# Editing a nanobody against NapD

NapD is a bacterial chaperone for periplasmic nitrate reductase. The site considered here lies mostly on its β-strands, with a small contribution from loops, and mixes nonpolar, polar and charged side chains.

Target sequence: MIIASGHIELNTEDDMNRVLEELKRRNVEVPFYSSGKILYVVEGESERQVKIVIEKLREIEGVREVFLSYYSLDGADKGEDFEI

Starting nanobody: QVQLVESGGGSAQPGGSLRLSCAVSGSSFIYHYMGWFRQAPGKQRELVARIRVSLDKPNYADSVKGRFTISRDNGWNTVYLQSNSLKPEDSAVYYCNVEVIGFDTGRFYDYWGQGTQVTVSS

All structures and binding effects described here are computed predictions, not experimental findings. Each candidate is made from, and compared with, the template, meaning the best design so far. Residues are numbered sequentially along each chain, without an antibody numbering scheme.

## Glycine 106 to alanine

What follows from changing glycine 106 to alanine in the binder's CDR3 loop? The edit is predicted to boost binding greatly, and this candidate becomes the template. The starting design has no reliable placement, whereas Ala106 makes a backbone hydrogen bond to target Ser5 and rests against Ser5 and Gly6. Its methyl group may fill a shallow space while restraining the loop.

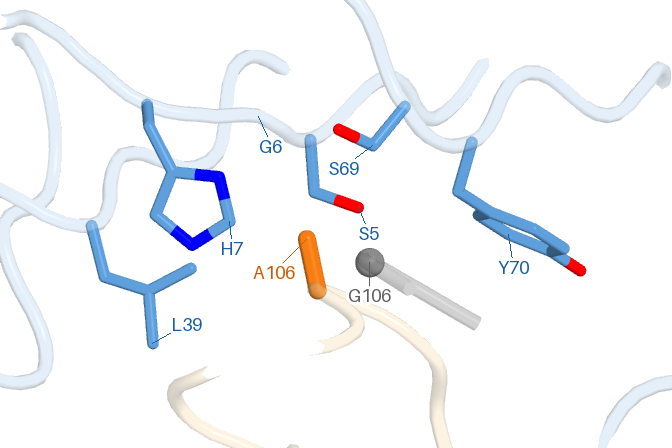
Glycine 106 to alanine, with the old residue gray, the new one orange, and target residues including Ser5 and Gly6 blue. Here and below, any dashes link polar atoms that lie close in one sampled model; the text goes by what most predictions agree on, which may be fewer bonds.

## Alanine 106 to leucine

How does changing alanine 106 to leucine compare? It is predicted to diminish binding sharply, so alanine stays. The model can no longer place the binder with confidence, suggesting that leucine is too bulky for the space over target Ser5 and Gly6.

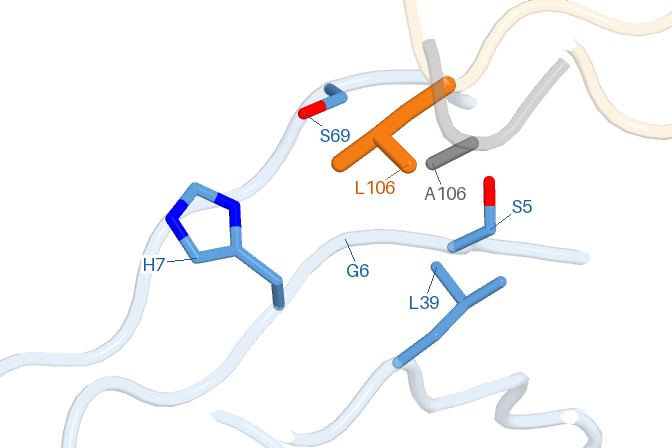
Alanine 106 to leucine, near target Ser5, Gly6 and Leu39.

## Phenylalanine 108 to glycine

What does changing phenylalanine 108 to glycine do in CDR3? Predicted binding is greatly diminished, and the template stands. The ring lies against target Ile3, Val41 and Tyr70, and without it no dependable pose emerges. Lost nonpolar contact and a looser backbone could both contribute.

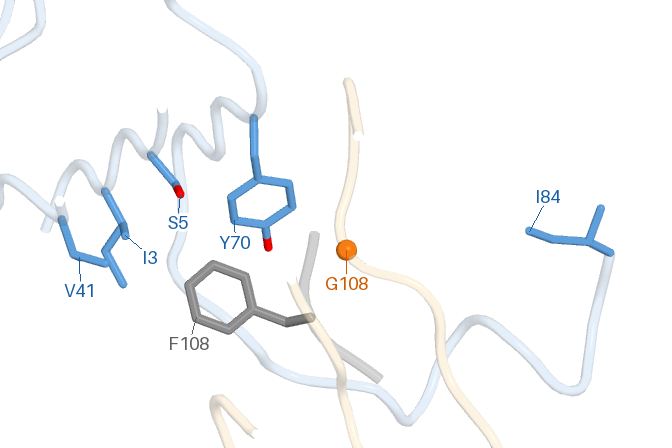
Phenylalanine 108 to glycine, with target Ile3, Val41 and Tyr70.

## Alanine 106 to valine and arginine 107 to lysine

What if CDR3 takes both alanine 106 to valine and arginine 107 to lysine? Together they are predicted to diminish binding severely, and neither is kept. In the template, Ala106 meets target Ser5 and Gly6 while Arg107 leans on target Tyr70, but this candidate has no trustworthy placement. Branched valine may crowd the strand, or lysine may replace arginine's flat guanidinium group poorly. The two effects cannot be separated.

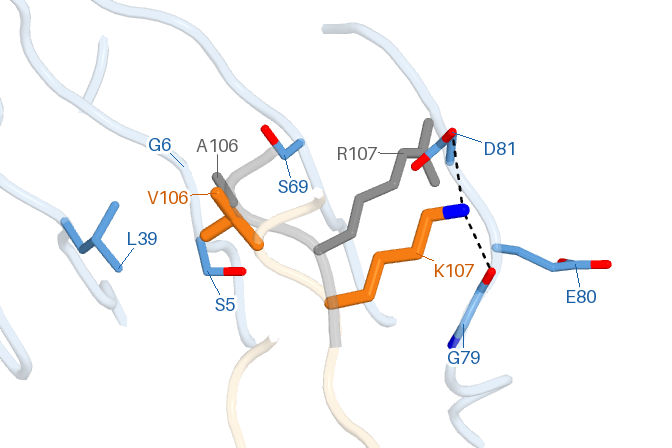
Alanine 106 to valine and arginine 107 to lysine, with target residues including Ser5, Gly6 and Glu80.

## Phenylalanine 103 to proline

How does CDR3 respond to changing phenylalanine 103 to proline? The edit is predicted to diminish binding greatly and is dropped. Phe103 makes a backbone hydrogen bond to target His7 and contacts target Phe32, Tyr33, Ser34, Lys37 and Leu39. With proline the pose becomes uncertain, perhaps because proline constrains the backbone and has no amide hydrogen to donate.

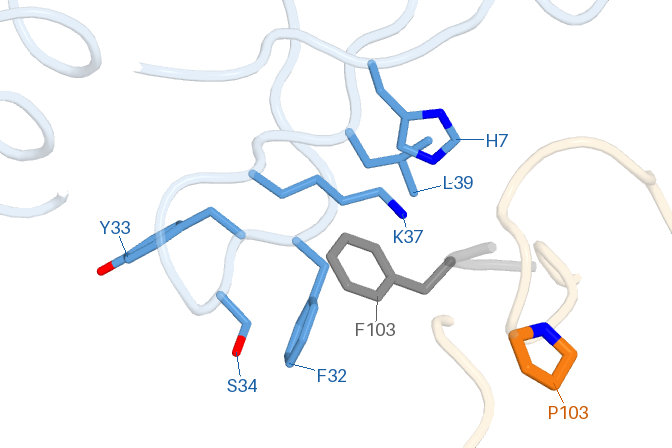
Phenylalanine 103 to proline, overlaid on the template's pose near target His7, Phe32 and Lys37.

## Isoleucine 30 to leucine

Does changing isoleucine 30 to leucine in CDR1 matter? It is predicted to diminish binding, so isoleucine remains. Ile30 touches target Pro31 and Phe32, while leucine keeps only the Phe32 contact. These side chains are the same size, so the position of the branch probably matters.

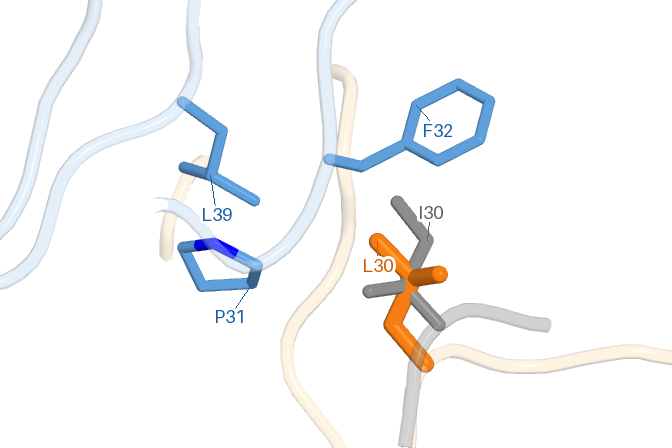
Isoleucine 30 to leucine, beside target Pro31, Phe32 and Leu39.

## Phenylalanine 103 to isoleucine

What comes of changing phenylalanine 103 to isoleucine? Predicted binding is about the same, and the template keeps phenylalanine. Isoleucine retains the backbone hydrogen bond to target His7, but its packing shrinks to target Phe32 alone, and binder Asp104 loses its salt bridge to target Lys37. The backbone bond may therefore matter more than the ring's broad reach.

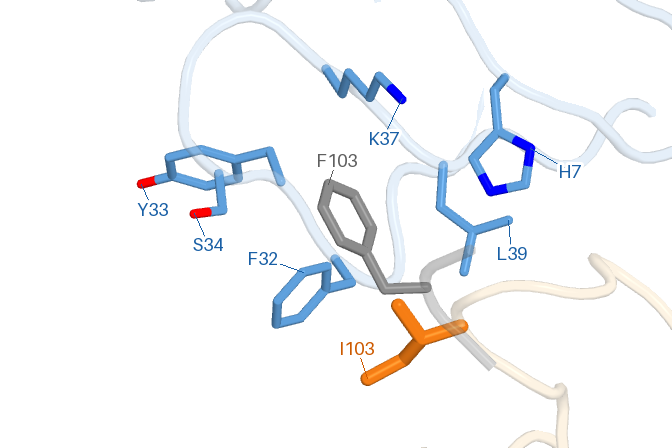
Phenylalanine 103 to isoleucine, with target His7, Phe32 and Lys37.

## Threonine 105 to serine

What is the effect of changing threonine 105 to serine in CDR3? The model predicts diminished binding, and threonine stays. Thr105 grazes target His7 and Ser69, while serine grazes only Ser69. Such faint contacts explain little, though threonine's branching might help shape the loop.

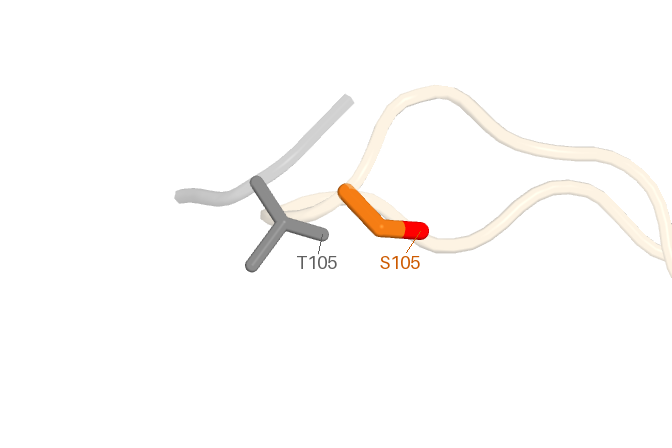
Threonine 105 to serine, with no target residue near enough to be drawn.

## Phenylalanine 108 to serine and aspartate 110 to alanine

How do phenylalanine 108 to serine and aspartate 110 to alanine fare together in CDR3? The pair is predicted to diminish binding sharply and is discarded. No convincing pose remains. In the template, Phe108 covers target Ile3, Val41 and Tyr70, whereas Asp110 only brushes target Phe82. Losing the ring is the likelier cause, given the glycine result at 108, but this candidate does not isolate it.

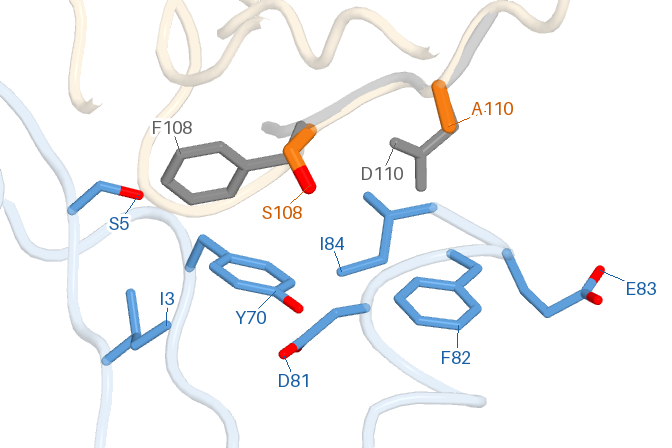
Phenylalanine 108 to serine and aspartate 110 to alanine, overlaid on the template's pose near target Ile3, Tyr70 and Phe82.

## Isoleucine 101 to threonine

What happens on changing isoleucine 101 to threonine in CDR3? Binding is predicted to diminish greatly, leaving the template as it is. Ile101 sits against target Pro31 and Leu39, and with threonine the binder cannot be placed reliably. A smaller side chain bearing a hydroxyl probably suits this nonpolar patch poorly.

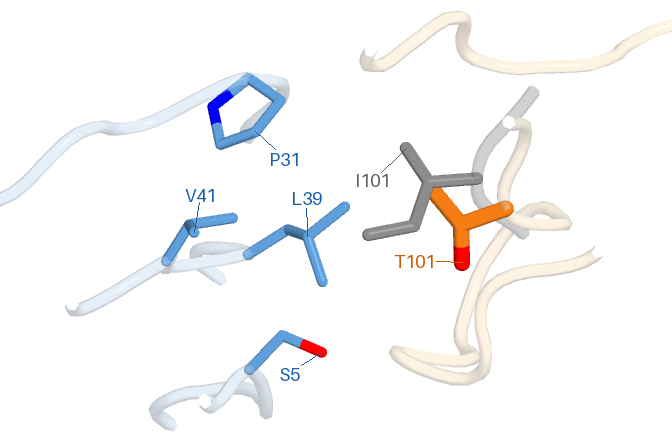
Isoleucine 101 to threonine, near target Pro31, Leu39 and Val41.

## Histidine 32 to phenylalanine and lysine 57 to glutamate

What about histidine 32 to phenylalanine in CDR1, combined with lysine 57 to glutamate in CDR2? This candidate is predicted to boost binding, and both edits enter the template. Binder His32 only skims target Glu29 and Val41, whereas phenylalanine settles against Val41, although binder Phe108 loses its own contact with that valine. Neither residue at 57 touches the target consistently. Better nonpolar packing at 32 is a plausible cause, but the pair alone cannot establish it.

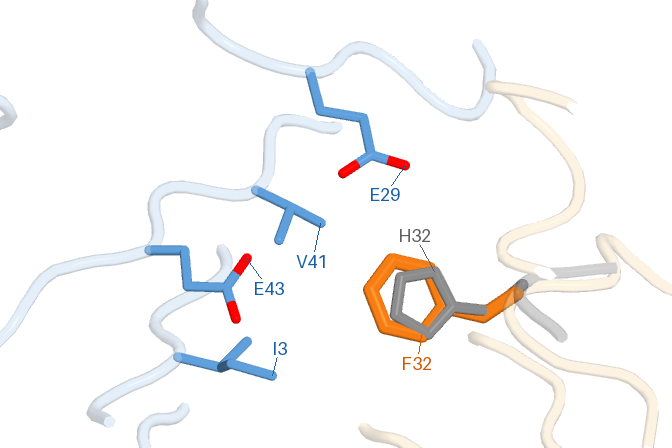
Histidine 32 to phenylalanine, with target Ile3, Glu29, Val41 and Glu43.

## Phenylalanine 103 to arginine

Where does changing phenylalanine 103 to arginine lead? Binding is predicted to hold roughly steady, and the edit is not adopted. Like isoleucine, arginine keeps the backbone bond to target His7 and the contact with target Phe32, while the wider packing and the salt bridge from binder Asp104 to target Lys37 disappear. The position seems to tolerate quite different side chains if those first two interactions survive.

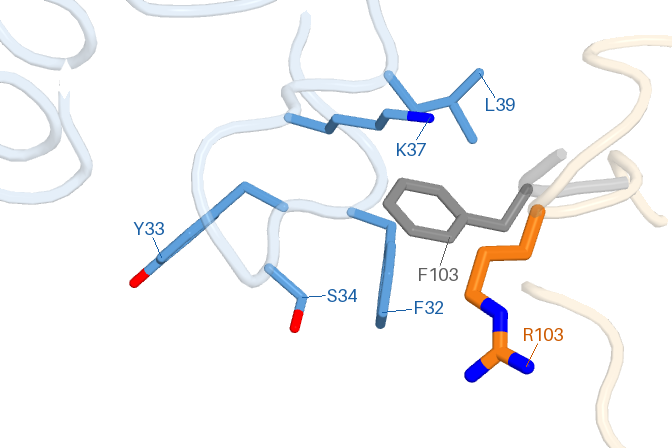
Phenylalanine 103 to arginine, beside target Phe32, Ser34 and Lys37.

## Tyrosine 31 to proline

How does changing tyrosine 31 to proline in CDR1 turn out? It is predicted to boost binding and is carried forward. Neither residue makes lasting contact with the target, but binder Ile101 picks up packing against the target's Pro31, a contact also seen in an earlier template. The benefit is presumably indirect, perhaps from a stiffer CDR1.

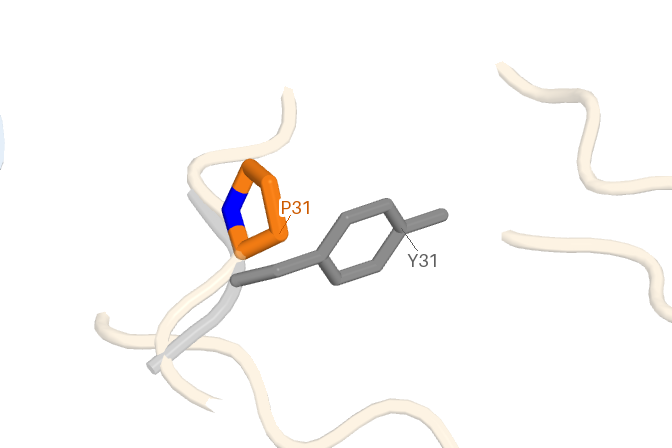
Tyrosine 31 to proline, with no target residue close enough to show.

## Aspartate 110 to asparagine

What results from changing aspartate 110 to asparagine? Predicted binding is essentially unchanged, so aspartate stays. Asp110 has no persistent target contact in this template, and asparagine merely brushes target Phe82. Charge seems to matter little at this edge of the interface.

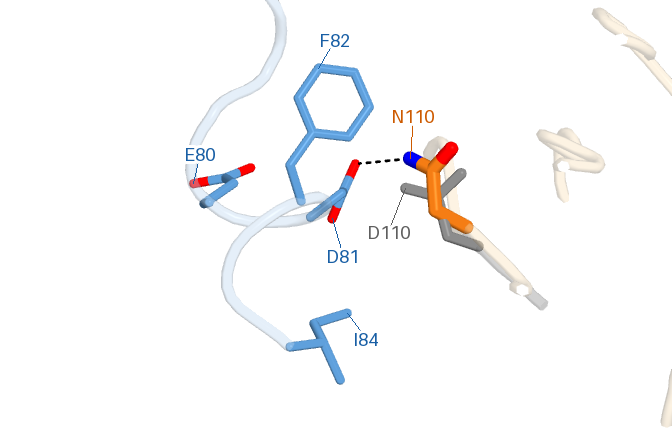
Aspartate 110 to asparagine, near target Glu80, Asp81 and Phe82.

## Threonine 105 to serine and aspartate 110 to asparagine

What if threonine 105 to serine accompanies aspartate 110 to asparagine? The combination is predicted to leave binding about level, and the template stands. Serine again keeps a light touch on target Ser69 and loses the one on His7, while Asn110 now grazes target Asp81. These contacts do not explain why serine's earlier penalty is absent, and both the template and the accompanying edit differ.

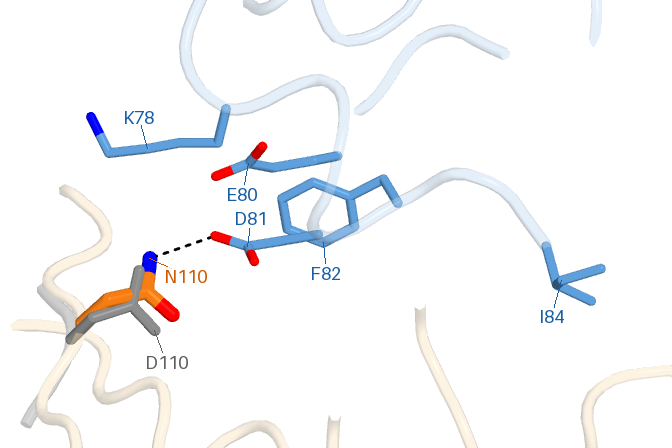
Aspartate 110 to asparagine, with target Lys78, Asp81 and Phe82.

## Phenylalanine 32 to histidine

What does changing the binder's phenylalanine 32 to histidine reveal? The reversal is predicted to diminish binding, so phenylalanine is retained. Packing against target Val41 gives way to glancing contacts with Glu29 and Val41, and binder Leu55 loses its contact with target Glu29. Because binder Glu57 is unchanged, this isolates a benefit of phenylalanine, probably its better match to nonpolar valine.

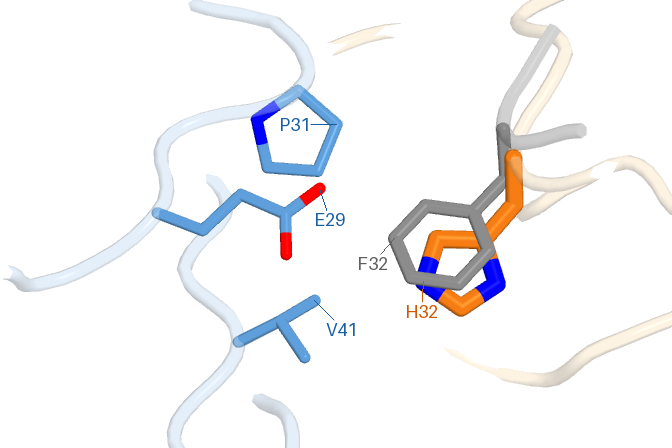
Phenylalanine 32 to histidine, beside target Glu29, Pro31 and Val41.

## Alanine 106 to glutamine

How does changing alanine 106 to glutamine play out? It is predicted to diminish binding greatly, and alanine stays. Glutamine keeps alanine's contacts, reaches target His7, Leu39 and Ser69, and hydrogen-bonds to His7 and Ser69. Binder Ile30 also gains contact with target Leu39, and binder Glu99 forms a salt bridge with target Lys78. However, binder Phe103 loses its backbone bond to target His7 and its contact with Ser34. The larger side chain appears to disturb the loop's backbone pairing, at a cost the added contacts do not repay.

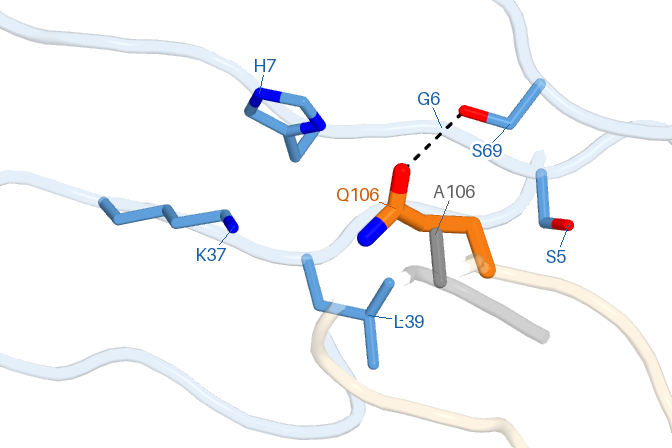
Alanine 106 to glutamine, with target Ser5, His7, Leu39 and Ser69.

## The resulting design and what NapD wants

The best design carries tyrosine 31 to proline, histidine 32 to phenylalanine, lysine 57 to glutamate and glycine 106 to alanine. It is predicted to bind far better than the start, with a confidently modelled interface.

Final sequence: QVQLVESGGGSAQPGGSLRLSCAVSGSSFIPFYMGWFRQAPGKQRELVARIRVSLDEPNYADSVKGRFTISRDNGWNTVYLQSNSLKPEDSAVYYCNVEVIGFDTARFYDYWGQGTQVTVSS

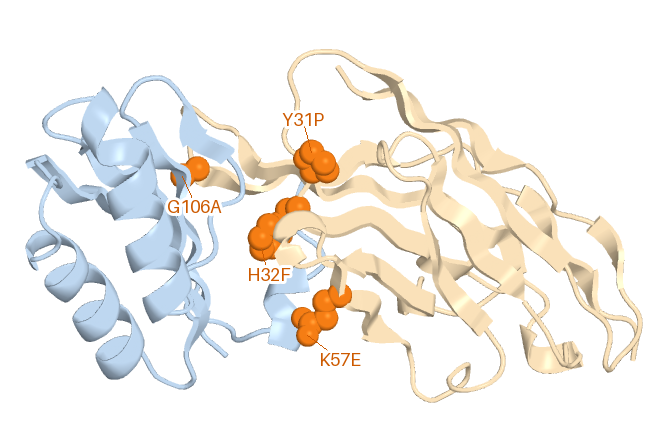
The final complex, with the target pale blue, the binder pale orange, and side chains that differ from the start as orange spheres.

The predictions favor a CDR3 whose backbone bonds to a target strand, from binder position 103 to His7 and from 106 to Ser5. Alanine is the best residue tried at 106, while 103 accepts phenylalanine, isoleucine or arginine. Around these bonds, the models favor nonpolar packing: binder Ile101 on target Pro31 and Leu39, binder Phe108 on target Ile3 and Tyr70, binder Ile30 on target Pro31 and Phe32, and binder Phe32 on target Val41. Proline at binder position 31 seems to help indirectly.

In CDR2, Arg52 forms salt bridges with target Glu29 and Glu43, and binder Ser54 and Leu55 also meet Glu29, though no candidate edits these three. Binder Arg107, which lies against target Tyr70, and binder Glu57 are never tested alone.

The predictions argue against glycine or bulky residues at 106, proline at 103, and small or polar replacements at 101 and 108. They also favor preserving the backbone hydrogen bonds over adding side-chain contacts at their expense.